# Substitutions in a minibinder for dihydrodipicolinate reductase

The target is dihydrodipicolinate reductase from Alphaproteobacteria.

Target sequence: MKRIMPLFLSLMAGSASAGDWPLRPGDIPLVQGELEALAGQSFRFYDGGESLYGSDGAYAYTYSAENGGGTAWGTYRVAGDGSICVEFANGFDRCDLYVRNGSRVILITERGERFPVR

Starting binder: QIEKELEKLIEKLAKKFVEKFGKKLVRKVLKKMVELFEEGMTIKEILESLSKKERKIAEKILKELRKKREEFGGLSIMEVVYFIKDFIDKQ

In silico complex, binder last:
């Protein structure tokens, strides 16, 4: 039966939709091409932190020297709802959504916290 | 799970700051920090925009957070500020 894909049904049922994210007027989630372009990029945030998206799926968050330095390592994937999910080496995990709003790129957490990219 | 340890740390820090500076003033300072950060201000720019009294409080909060950075498990400094603010708002 061509409608029998129970693996995918289970995975799709667990995925958050873009409608579950706490968007503000003018927020436009990054499209697939933009998400694919994350590979090999880094983004700096206004508190001095930096996210690095390795082309091999590695992820690193680096604190600025002013904030004590150091790096939290992990891996990332693009989720079905267009969010970026990170699993840190210490077992912590999270998903965040990048949006454009005007000329800005903003990282949005599931809690609605907003982190403009510098 | 590290999330449970993080929640306990957030609660401890929030109670410490409220006890030291008072709930109303801590809430005001944290709210200003979050709002200015969302507008695209650096921590330095945020501190420079605060009153002298508010800046001293923000600096003491940030100093404490920086000391505990390794316990944050990949959360940014401002993300922890958000969590502390949210905890206090719910009290």
């Amino acid at each position: 039966m061509k409608r029998i894909m129970p693996l995918f049904l289970s995975l799709m049922a667990g995925s958050a939709s873009a409608g579950d994210w706490p968007l503000r007027p003018g927020d436009i989630p990054l499209v697939q091409g933009e998400l694919e372009a994350l590979a090999g990029q880094s983004f700096r945030f206004y508190d001095g932190g930096e996210s690095l998206y390795g082309s091999d799926g590695a992820y690193a968050y680096t604190y600025s020297a002013e904030n004590g330095g150091g790096t939290a390592w992990g891996t990332y994937r693009v989720a079905g709802d267009g969010s970026i999910c990170v699993e840190f080496a210490n077992g912590f995990d999270r998903c965040d959504l990048y949006v454009r709003n005007g000329s800005r790129v903003i990282l949005i957490t599931e809690r609605g916290e907003r982190f403009p990219v510098r | 799970q590290i999330e449970k340890e993080l929640e306990k740390l957030i609660e401890k820090l929030a109670k410490k700051f409220v006890e030291k500076f008072g709930k109303k003033l801590v809430r005001k300072v944290l709210k200003k920090m979050v709002e200015l950060f969302e507008e695209g201000m650096t921590i330095k720019e945020i501190l420079e925009s605060l009153s002298k009294k508010e800046r001293k409080i923000a600096e003491k909060i940030l100093k404490e957070l920086r000391k505990k950075r390794e316990e944050f498990g990949g959360l940014s400094i401002m993300e922890v500020v958000y969590f502390i603010k949210d905890f206090i708002d719910k009290q």

Every structure and binding outcome here is a computed prediction, not a measurement.

## 1. G40F+D86R

Q: In the starting binder, the first template, Gly40 grazes target Tyr46, Arg104 and Pro116, while Asp86 forms a salt bridge with target Arg111. If G40F+D86R were made, would it lose predicted grip?

A: No, its modelled grip tightens, and it becomes the template. Phe40 packs against target Tyr46, Arg104, Ile106 and Pro116. Arg86 pairs with target Glu113, despite lying near the like-charged Arg111. Either change could explain the gain.

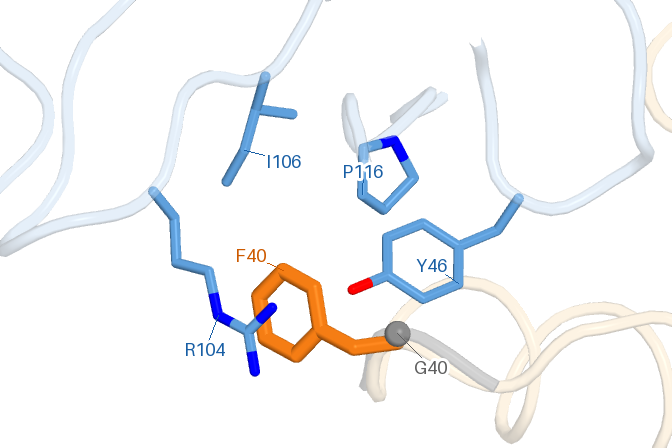
G40F beside target Tyr46, Arg104, Ile106 and Pro116, with the old residue gray, the new orange and the target blue. Here and below, any dashes link polar atoms that lie close in one sampled model; the text goes by what most predictions agree on, which may be fewer bonds.

## 2. F40M+R66L+G74L

Q: Binder Phe40 covers the target's Tyr46 patch, Arg66 bonds to target Glu66 and Asn67, and Gly74 skims target aromatics including Tyr63 and Phe88. Is F40M+R66L+G74L predicted to be affinity-enhancing, affinity-reducing or affinity-neutral?

A: Affinity-reducing in the model, so the template stays. Met40 loses target Ile106, and Leu66 cannot keep arginine's polar bonds. Leu74 reaches target Phe88 and Phe92, but the binder shifts, perhaps to accommodate a bulkier loop.

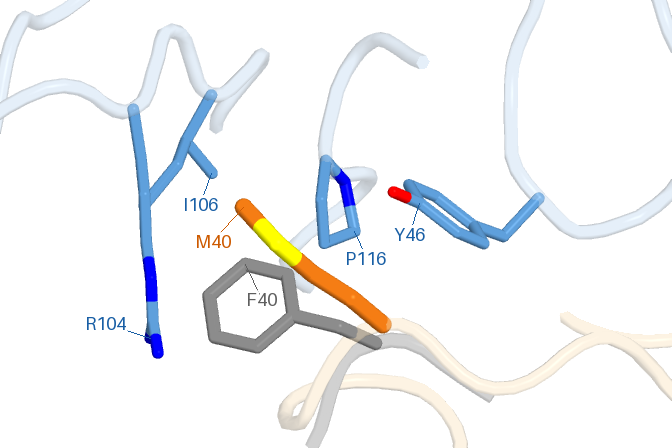
F40M beside target Tyr46, Arg104, Ile106 and Pro116.

## 3. E7D+R66N+F87Q

Q: Binder Arg66 engages target Glu66 and Asn67, while Glu7 and Phe87 have no lasting partners. Would E7D+R66N+F87Q be expected to bind less well than the template?

A: Yes, predicted binding weakens, and the variant is dropped. Asn66 keeps a hydrogen bond to target Asn67, but the salt bridge goes, as does binder Ile77's contact with Asn67. Arginine's reach or charge may matter.

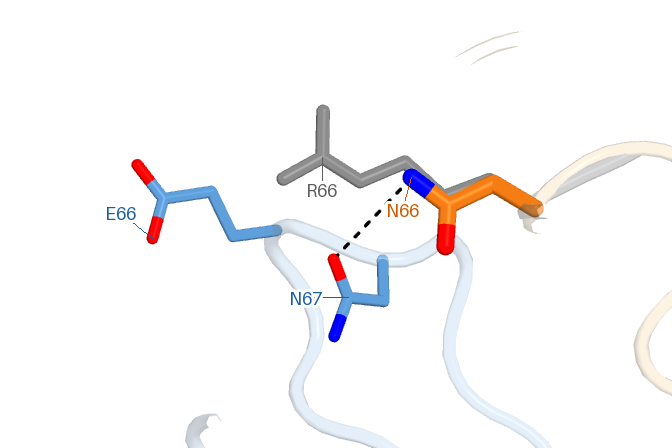
R66N with target Glu66 and Asn67.

## 4. V34I+F40S+M41K

Q: Binder Val34 makes no regular contact. In the following loop, Phe40 covers the target's Tyr46 patch and Met41 brushes it. Would V34I+F40S+M41K loosen the modelled grip?

A: No, the predicted grip tightens, and all three substitutions enter the template. Ser40 rests on target Tyr46, Lys41 only brushes it, and Ile34 finds no partner. Binder Glu38 and Ile77 gain backbone hydrogen bonds to target Arg104 and Asp47, respectively. The ring at 40 is dispensable, perhaps because the binder now seats better.

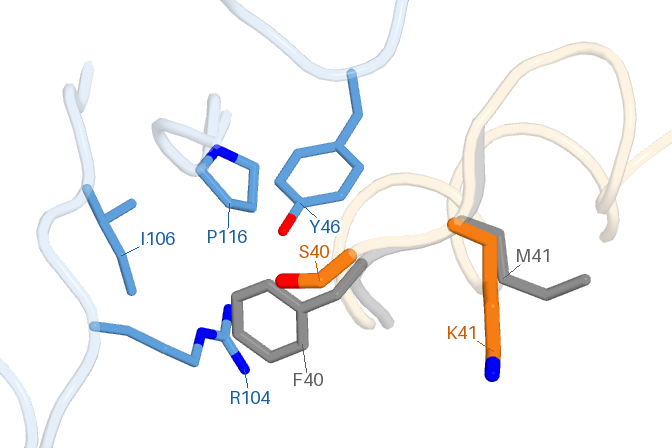
F40S+M41K near target Tyr46, Arg104, Ile106 and Pro116.

## 5. F37Q+R66N+L75E

Q: Binder Phe37 nestles among target Tyr46, Asp47, Phe115 and Pro116. Arg66 bonds to target Asn67, and Leu75 meets target Tyr63 and Phe92. Categorise F37Q+R66N+L75E: does it enhance, reduce or preserve predicted affinity?

A: It greatly reduces predicted affinity and is discarded. Gln37 touches target Phe115 and bonds to Arg114's backbone, but gives up the other packing. Glu75 loses target Phe92, while Asn66 bonds to target Glu66 and Asn67. Making two hydrophobic contacts polar probably costs more than the hydrogen bonds return.

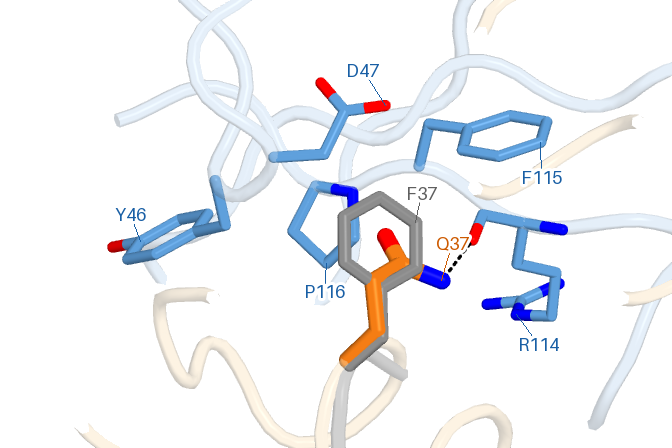
F37Q among target Tyr46, Asp47, Arg114, Phe115 and Pro116.

## 6. K41Y+E48K+K90S

Q: Binder Lys41 brushes target Tyr46, while Glu48 and Lys90 lack persistent contacts. Is K41Y+E48K+K90S predicted to bind less well than the template?

A: No, computed binding is about equal, and the template stands. Tyr41 is as marginal as the lysine, and Lys48 and Ser90 gain no partners, suggesting that these positions contribute little.

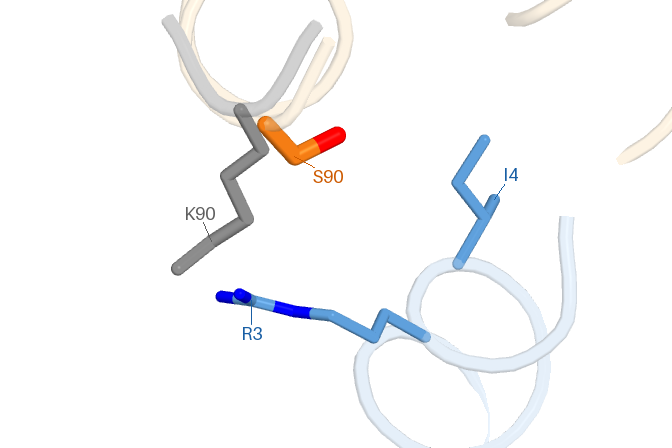
K90S with target Arg3 and Ile4.

## 7. E3Y+R69Y+G73Q

Q: Binder Glu3 touches target Met12. Arg69 lies on target Tyr63 and bonds to the backbone of Gly68 and Gly69, while Gly73 skims target Phe88, Asn90 and Phe92. Would E3Y+R69Y+G73Q lose predicted grip?

A: No, its modelled grip stays about the same, so the template is kept. Tyr3 engages target Phe92 and Asp93, and Gln73 meets target Asn90. Tyr69 preserves the packing against target Tyr63 and the bond to Gly68. Lost packing at binder Ser76, Ile77 and Phe83 may offset the gains.

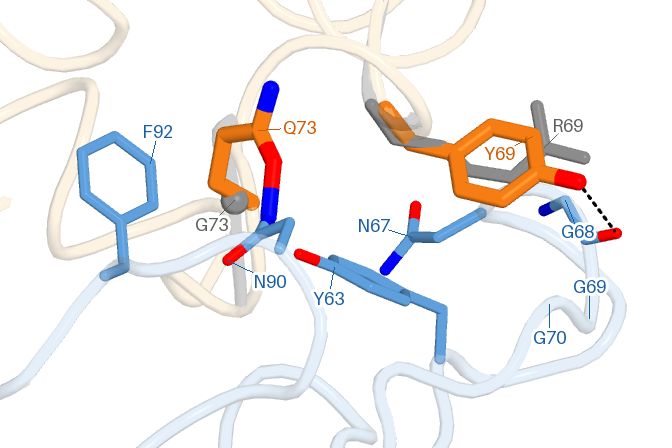
R69Y+G73Q near target Tyr63, Asn67 to Gly70, Asn90 and Phe92.

## 8. K41G+T42S+R66G

Q: Binder Lys41 and Thr42 lightly touch target Tyr46, and Arg66 bonds to target Asn67. Is K41G+T42S+R66G affinity-enhancing, affinity-reducing or affinity-neutral in the model?

A: It is predicted to be strongly affinity-reducing and is set aside. No reliable complex emerges, so contacts cannot explain the result. Glycine at 66 might both remove an anchor and destabilise the binder's fourth helix.

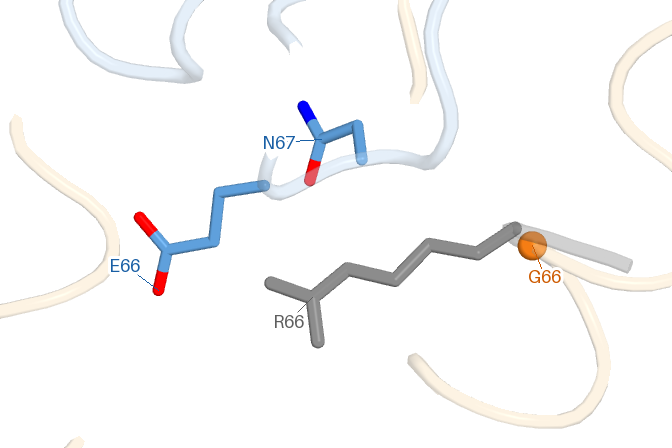
R66G laid onto the template's pose, with target Glu66 and Asn67.

## 9. S40G+T42S+M78F

Q: Binder Ser40 rests on target Tyr46, Thr42 grazes target Tyr46 and Arg118, and Met78 holds target Asp47 through packing and a backbone hydrogen bond. Would S40G+T42S+M78F bind less well in the model?

A: Yes, predicted binding is weaker, and the template remains. Phe78 keeps both contacts, Ser42 stays peripheral, and Gly40 lacks serine's packing. A looser loop or extra bulk at 78 could be responsible.

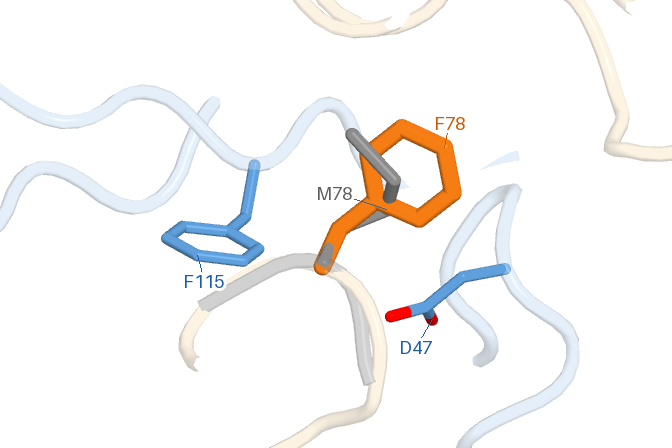
M78F with target Asp47 and Phe115.

## 10. R66Q+R69E+K90N

Q: Binder Arg66 and Arg69 hold target Tyr63 and Asn67 to Gly69, while Lys90 has no regular partner. If R66Q+R69E+K90N were made, would its expected grip loosen?

A: Yes, the predicted grip loosens sharply, and the variant is dropped. With no dependable placement, there are no contacts to read. Removing both arginines and adding an acid near target Glu66 is a plausible cause.

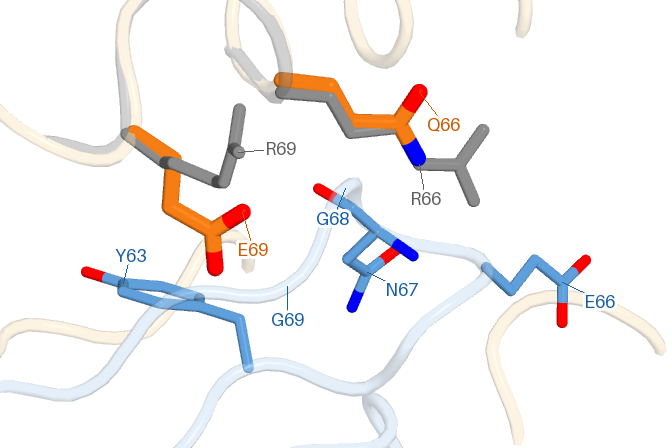
R66Q+R69E laid onto the template's pose, with target Tyr63 and Glu66 to Gly69.

## 11. F72L+F87Y+K90S

Q: Binder Phe72 grazes target Tyr63, while Phe87 and Lys90 make no lasting contact. Categorise the predicted effect of F72L+F87Y+K90S: affinity-enhancing, affinity-reducing or affinity-neutral?

A: Roughly affinity-neutral as modelled, leaving the template unchanged. Leu72 meets target Tyr63, Tyr87 reaches target Leu7, and Ser90 stays free. Binder Gly73 and Gly74 gain backbone hydrogen bonds, but Arg69 and Ile77 each lose a contact with target Tyr63, so the changes may cancel.

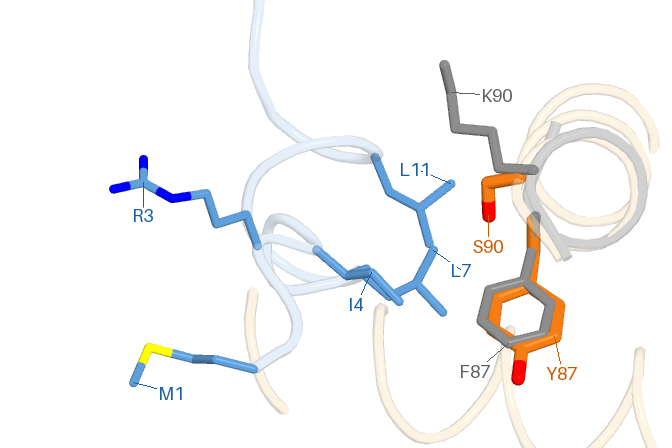
F87Y+K90S near target Met1, Arg3, Ile4, Leu7 and Leu11.

## 12. K41L+R69E

Q: Binder Lys41 brushes target Tyr46, and Arg69 bonds to target Tyr63, Gly68 and Gly69. Is K41L+R69E expected to bind less well than the template?

A: Yes, predicted binding is far weaker, and the variant is discarded. Leu41 remains peripheral, while Glu69 keeps only packing against target Tyr63. Glutamate is the likelier cause: unlike arginine or tyrosine, its side chain cannot donate hydrogen bonds to the target loop's carbonyls.

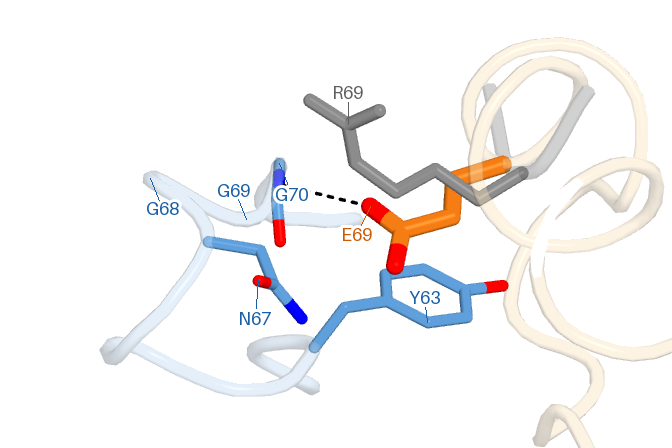
R69E with target Tyr63 and Asn67 to Gly70.

## 13. E7Y+S40N+R69D

Q: In this template, Glu7 touches target Met5 and Phe8, Ser40 touches target Tyr46, and Arg69 holds the target's glycine loop. Would E7Y+S40N+R69D lose modelled grip?

A: Yes, its predicted grip is much looser, and the template stays. The binder cannot be placed with confidence, so its contacts are unknown. The result fits an intolerance of acids at 69, although the other substitutions may contribute.

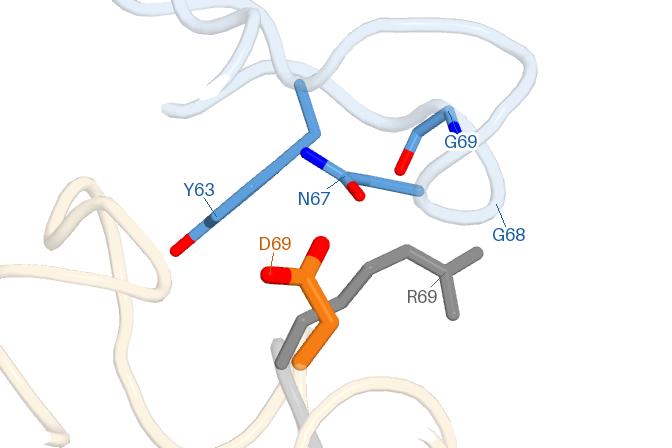
R69D laid onto the template's pose, with target Tyr63 and Asn67 to Gly69.

## 14. K41D+L75F+S76W

Q: Binder Lys41 skims target Tyr46, and Leu75 contacts target Tyr63 and Phe92. Ser76 bonds to target Asp47 and rests on Tyr61. Does K41D+L75F+S76W enhance, reduce or preserve computed affinity?

A: Computed affinity falls steeply, so the variant is set aside. Trp76 touches target Tyr61, Arg94, Leu107 and Phe115 but forfeits the Asp47 bond. Phe75 loses the backbone bond to target Tyr63, and Asp41 stays marginal. The binder shifts, suggesting that this loop has little room for large rings.

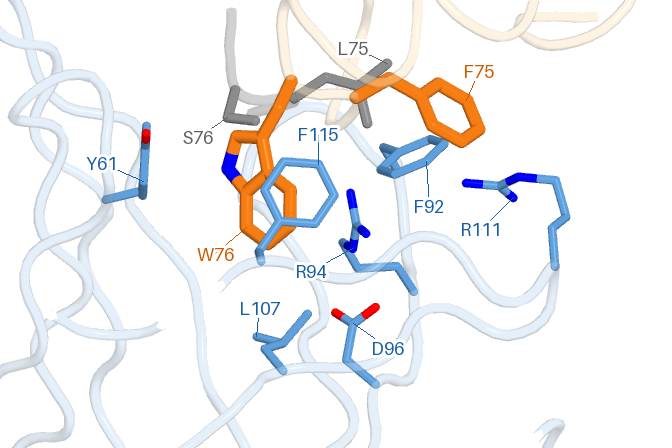
L75F+S76W among target Tyr61, Phe92, Arg94, Leu107 and Phe115.

## 15. S40E+F87Y

Q: Binder Ser40 lies against target Tyr46, and Phe87 lacks a consistent partner. Would S40E+F87Y be predicted to bind less well than the template?

A: No, about as well in the model, and the template is retained. Glu40 adds a salt bridge to target Arg104 and packing against Pro116, while Tyr87 stays unengaged. The contacts do not explain why these additions bring no benefit.

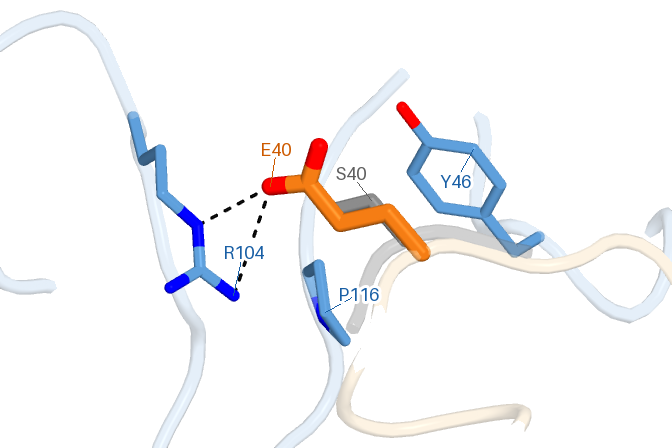
S40E with target Tyr46, Arg104 and Pro116.

## 16. E3R+L6I+L30A

Q: In the binder's first helix, Glu3 touches target Met12 and Leu6 touches target Phe8. Leu30, in its second, has no regular target partner. Would E3R+L6I+L30A loosen the predicted grip?

A: No, the computed grip tightens, and this becomes the template. Arg3 forms a salt bridge with target Asp93 and bonds to its backbone. Binder Arg3 and Ile6 both lie against target Phe92, while Ala30 remains unengaged. Complementary charge beside hydrophobic packing probably helps, though no substitution is tested alone.

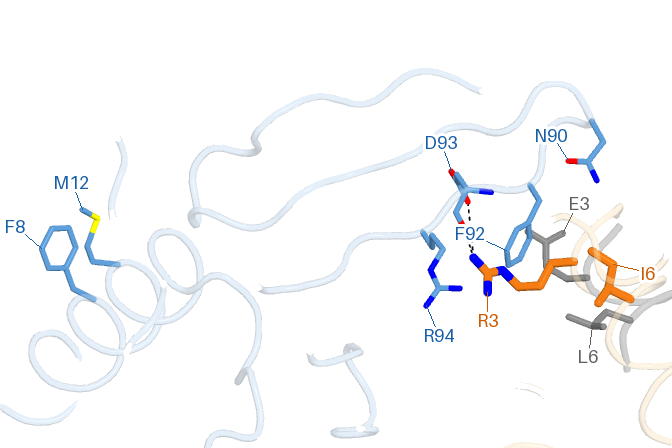
E3R+L6I near target Phe8, Met12, Phe92 and Asp93.

## 17. T42I+G73L+Y82Q

Q: Binder Thr42 and Gly73 skim the target around Tyr46 and Asn90, respectively. Binder Tyr82 lies across target Glu113 and Phe115 and bonds to Arg114's backbone. Is T42I+G73L+Y82Q modelled as affinity-enhancing, affinity-reducing or affinity-neutral?

A: Strongly affinity-reducing by prediction, so it is dropped. Ile42 and Leu73 gain packing, but Gln82 retains only target Glu113, and binder Arg3 loses its bonds to target Asp93. Losing tyrosine's combined packing and hydrogen bonding is a likely contributor.

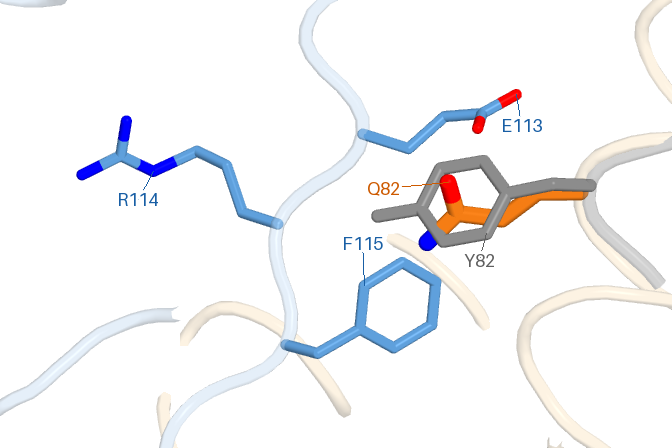
Y82Q with target Glu113, Arg114 and Phe115.

## 18. M78E+R86Q

Q: Binder Met78 holds target Asp47, and Arg86 pairs with target Glu113 beside Arg111. Would M78E+R86Q be expected to bind less well than the template?

A: Yes, far less well in the model, and the template stands. Glu78 puts negative charge beside target Asp47 and loses the backbone bond, while Gln86 gives up the salt bridge. Binder Phe37 also loses most of its packing, so repulsion may disturb the neighbouring interface.

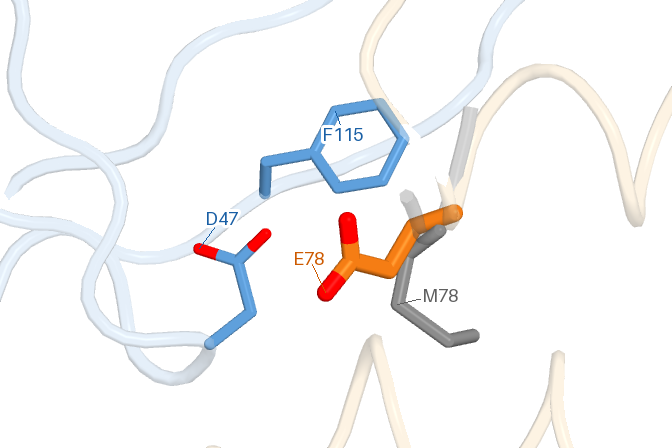
M78E with target Asp47 and Phe115.

## 19. E38N+E39F

Q: Binder Glu38 forms a salt bridge with target Arg24 and contacts Arg104 and Arg114. Binder Glu39 just reaches target Arg104. If E38N+E39F were made, would it lose predicted grip?

A: Yes, its modelled grip loosens greatly, and it is not kept. No trustworthy arrangement is available to inspect, but removing two acids that face an arginine-rich surface plausibly costs electrostatic attraction.

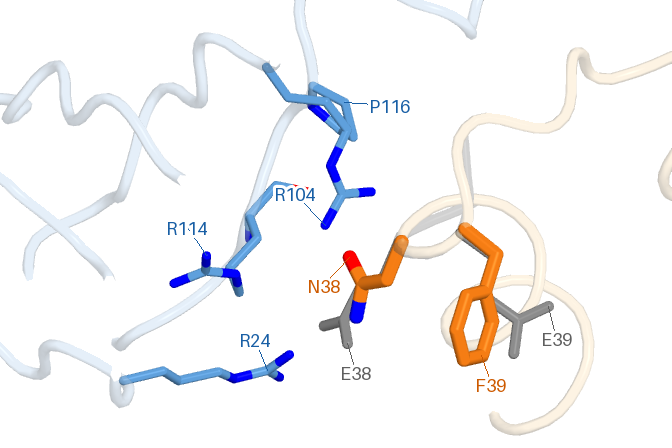
E38N+E39F with target Arg24, Arg104, Arg114 and Pro116.

## What the target wants

The best design is variant 16, predicted to bind far better than the start. It carries E3R+L6I+L30A+V34I+G40S+M41K+D86R.

Final binder: QIRKEIEKLIEKLAKKFVEKFGKKLVRKVAKKMIELFEESKTIKEILESLSKKERKIAEKILKELRKKREEFGGLSIMEVVYFIKRFIDKQ

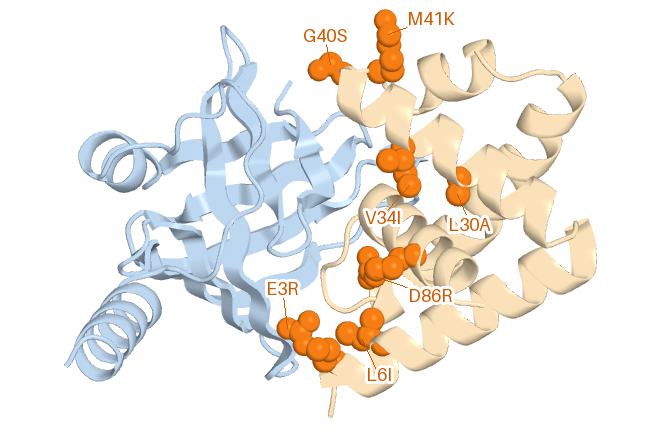
The final complex, with the target pale blue, the binder pale orange and side chains that differ from the start as orange spheres.

Because substitutions come in groups, individual roles are inferred. The predictions favor aromatic binder residues at 37 and 82 around target Phe115, and aliphatic ones at 6 and 75 against target Phe92. They favor a small hydrogen-bonding residue at 76, followed by Ile77 and Met78, whose backbones hold target Asp47.

They also favor matched charges: Arg3 with target Asp93, Glu38 with target Arg24, and Arg86 with target Glu113. Binder Glu79 pairs with target Arg94 but is never varied. Arginine is preferred at 66, and 69 suits a long hydrogen-bond donor, either arginine or apparently tyrosine. Binder positions 40, 48, 87 and 90 appear more forgiving.

The predictions argue against acids at 69 or 78, large rings at 75 and 76, glutamine in place of the aromatic anchors, and removing the acids at 38 and 39.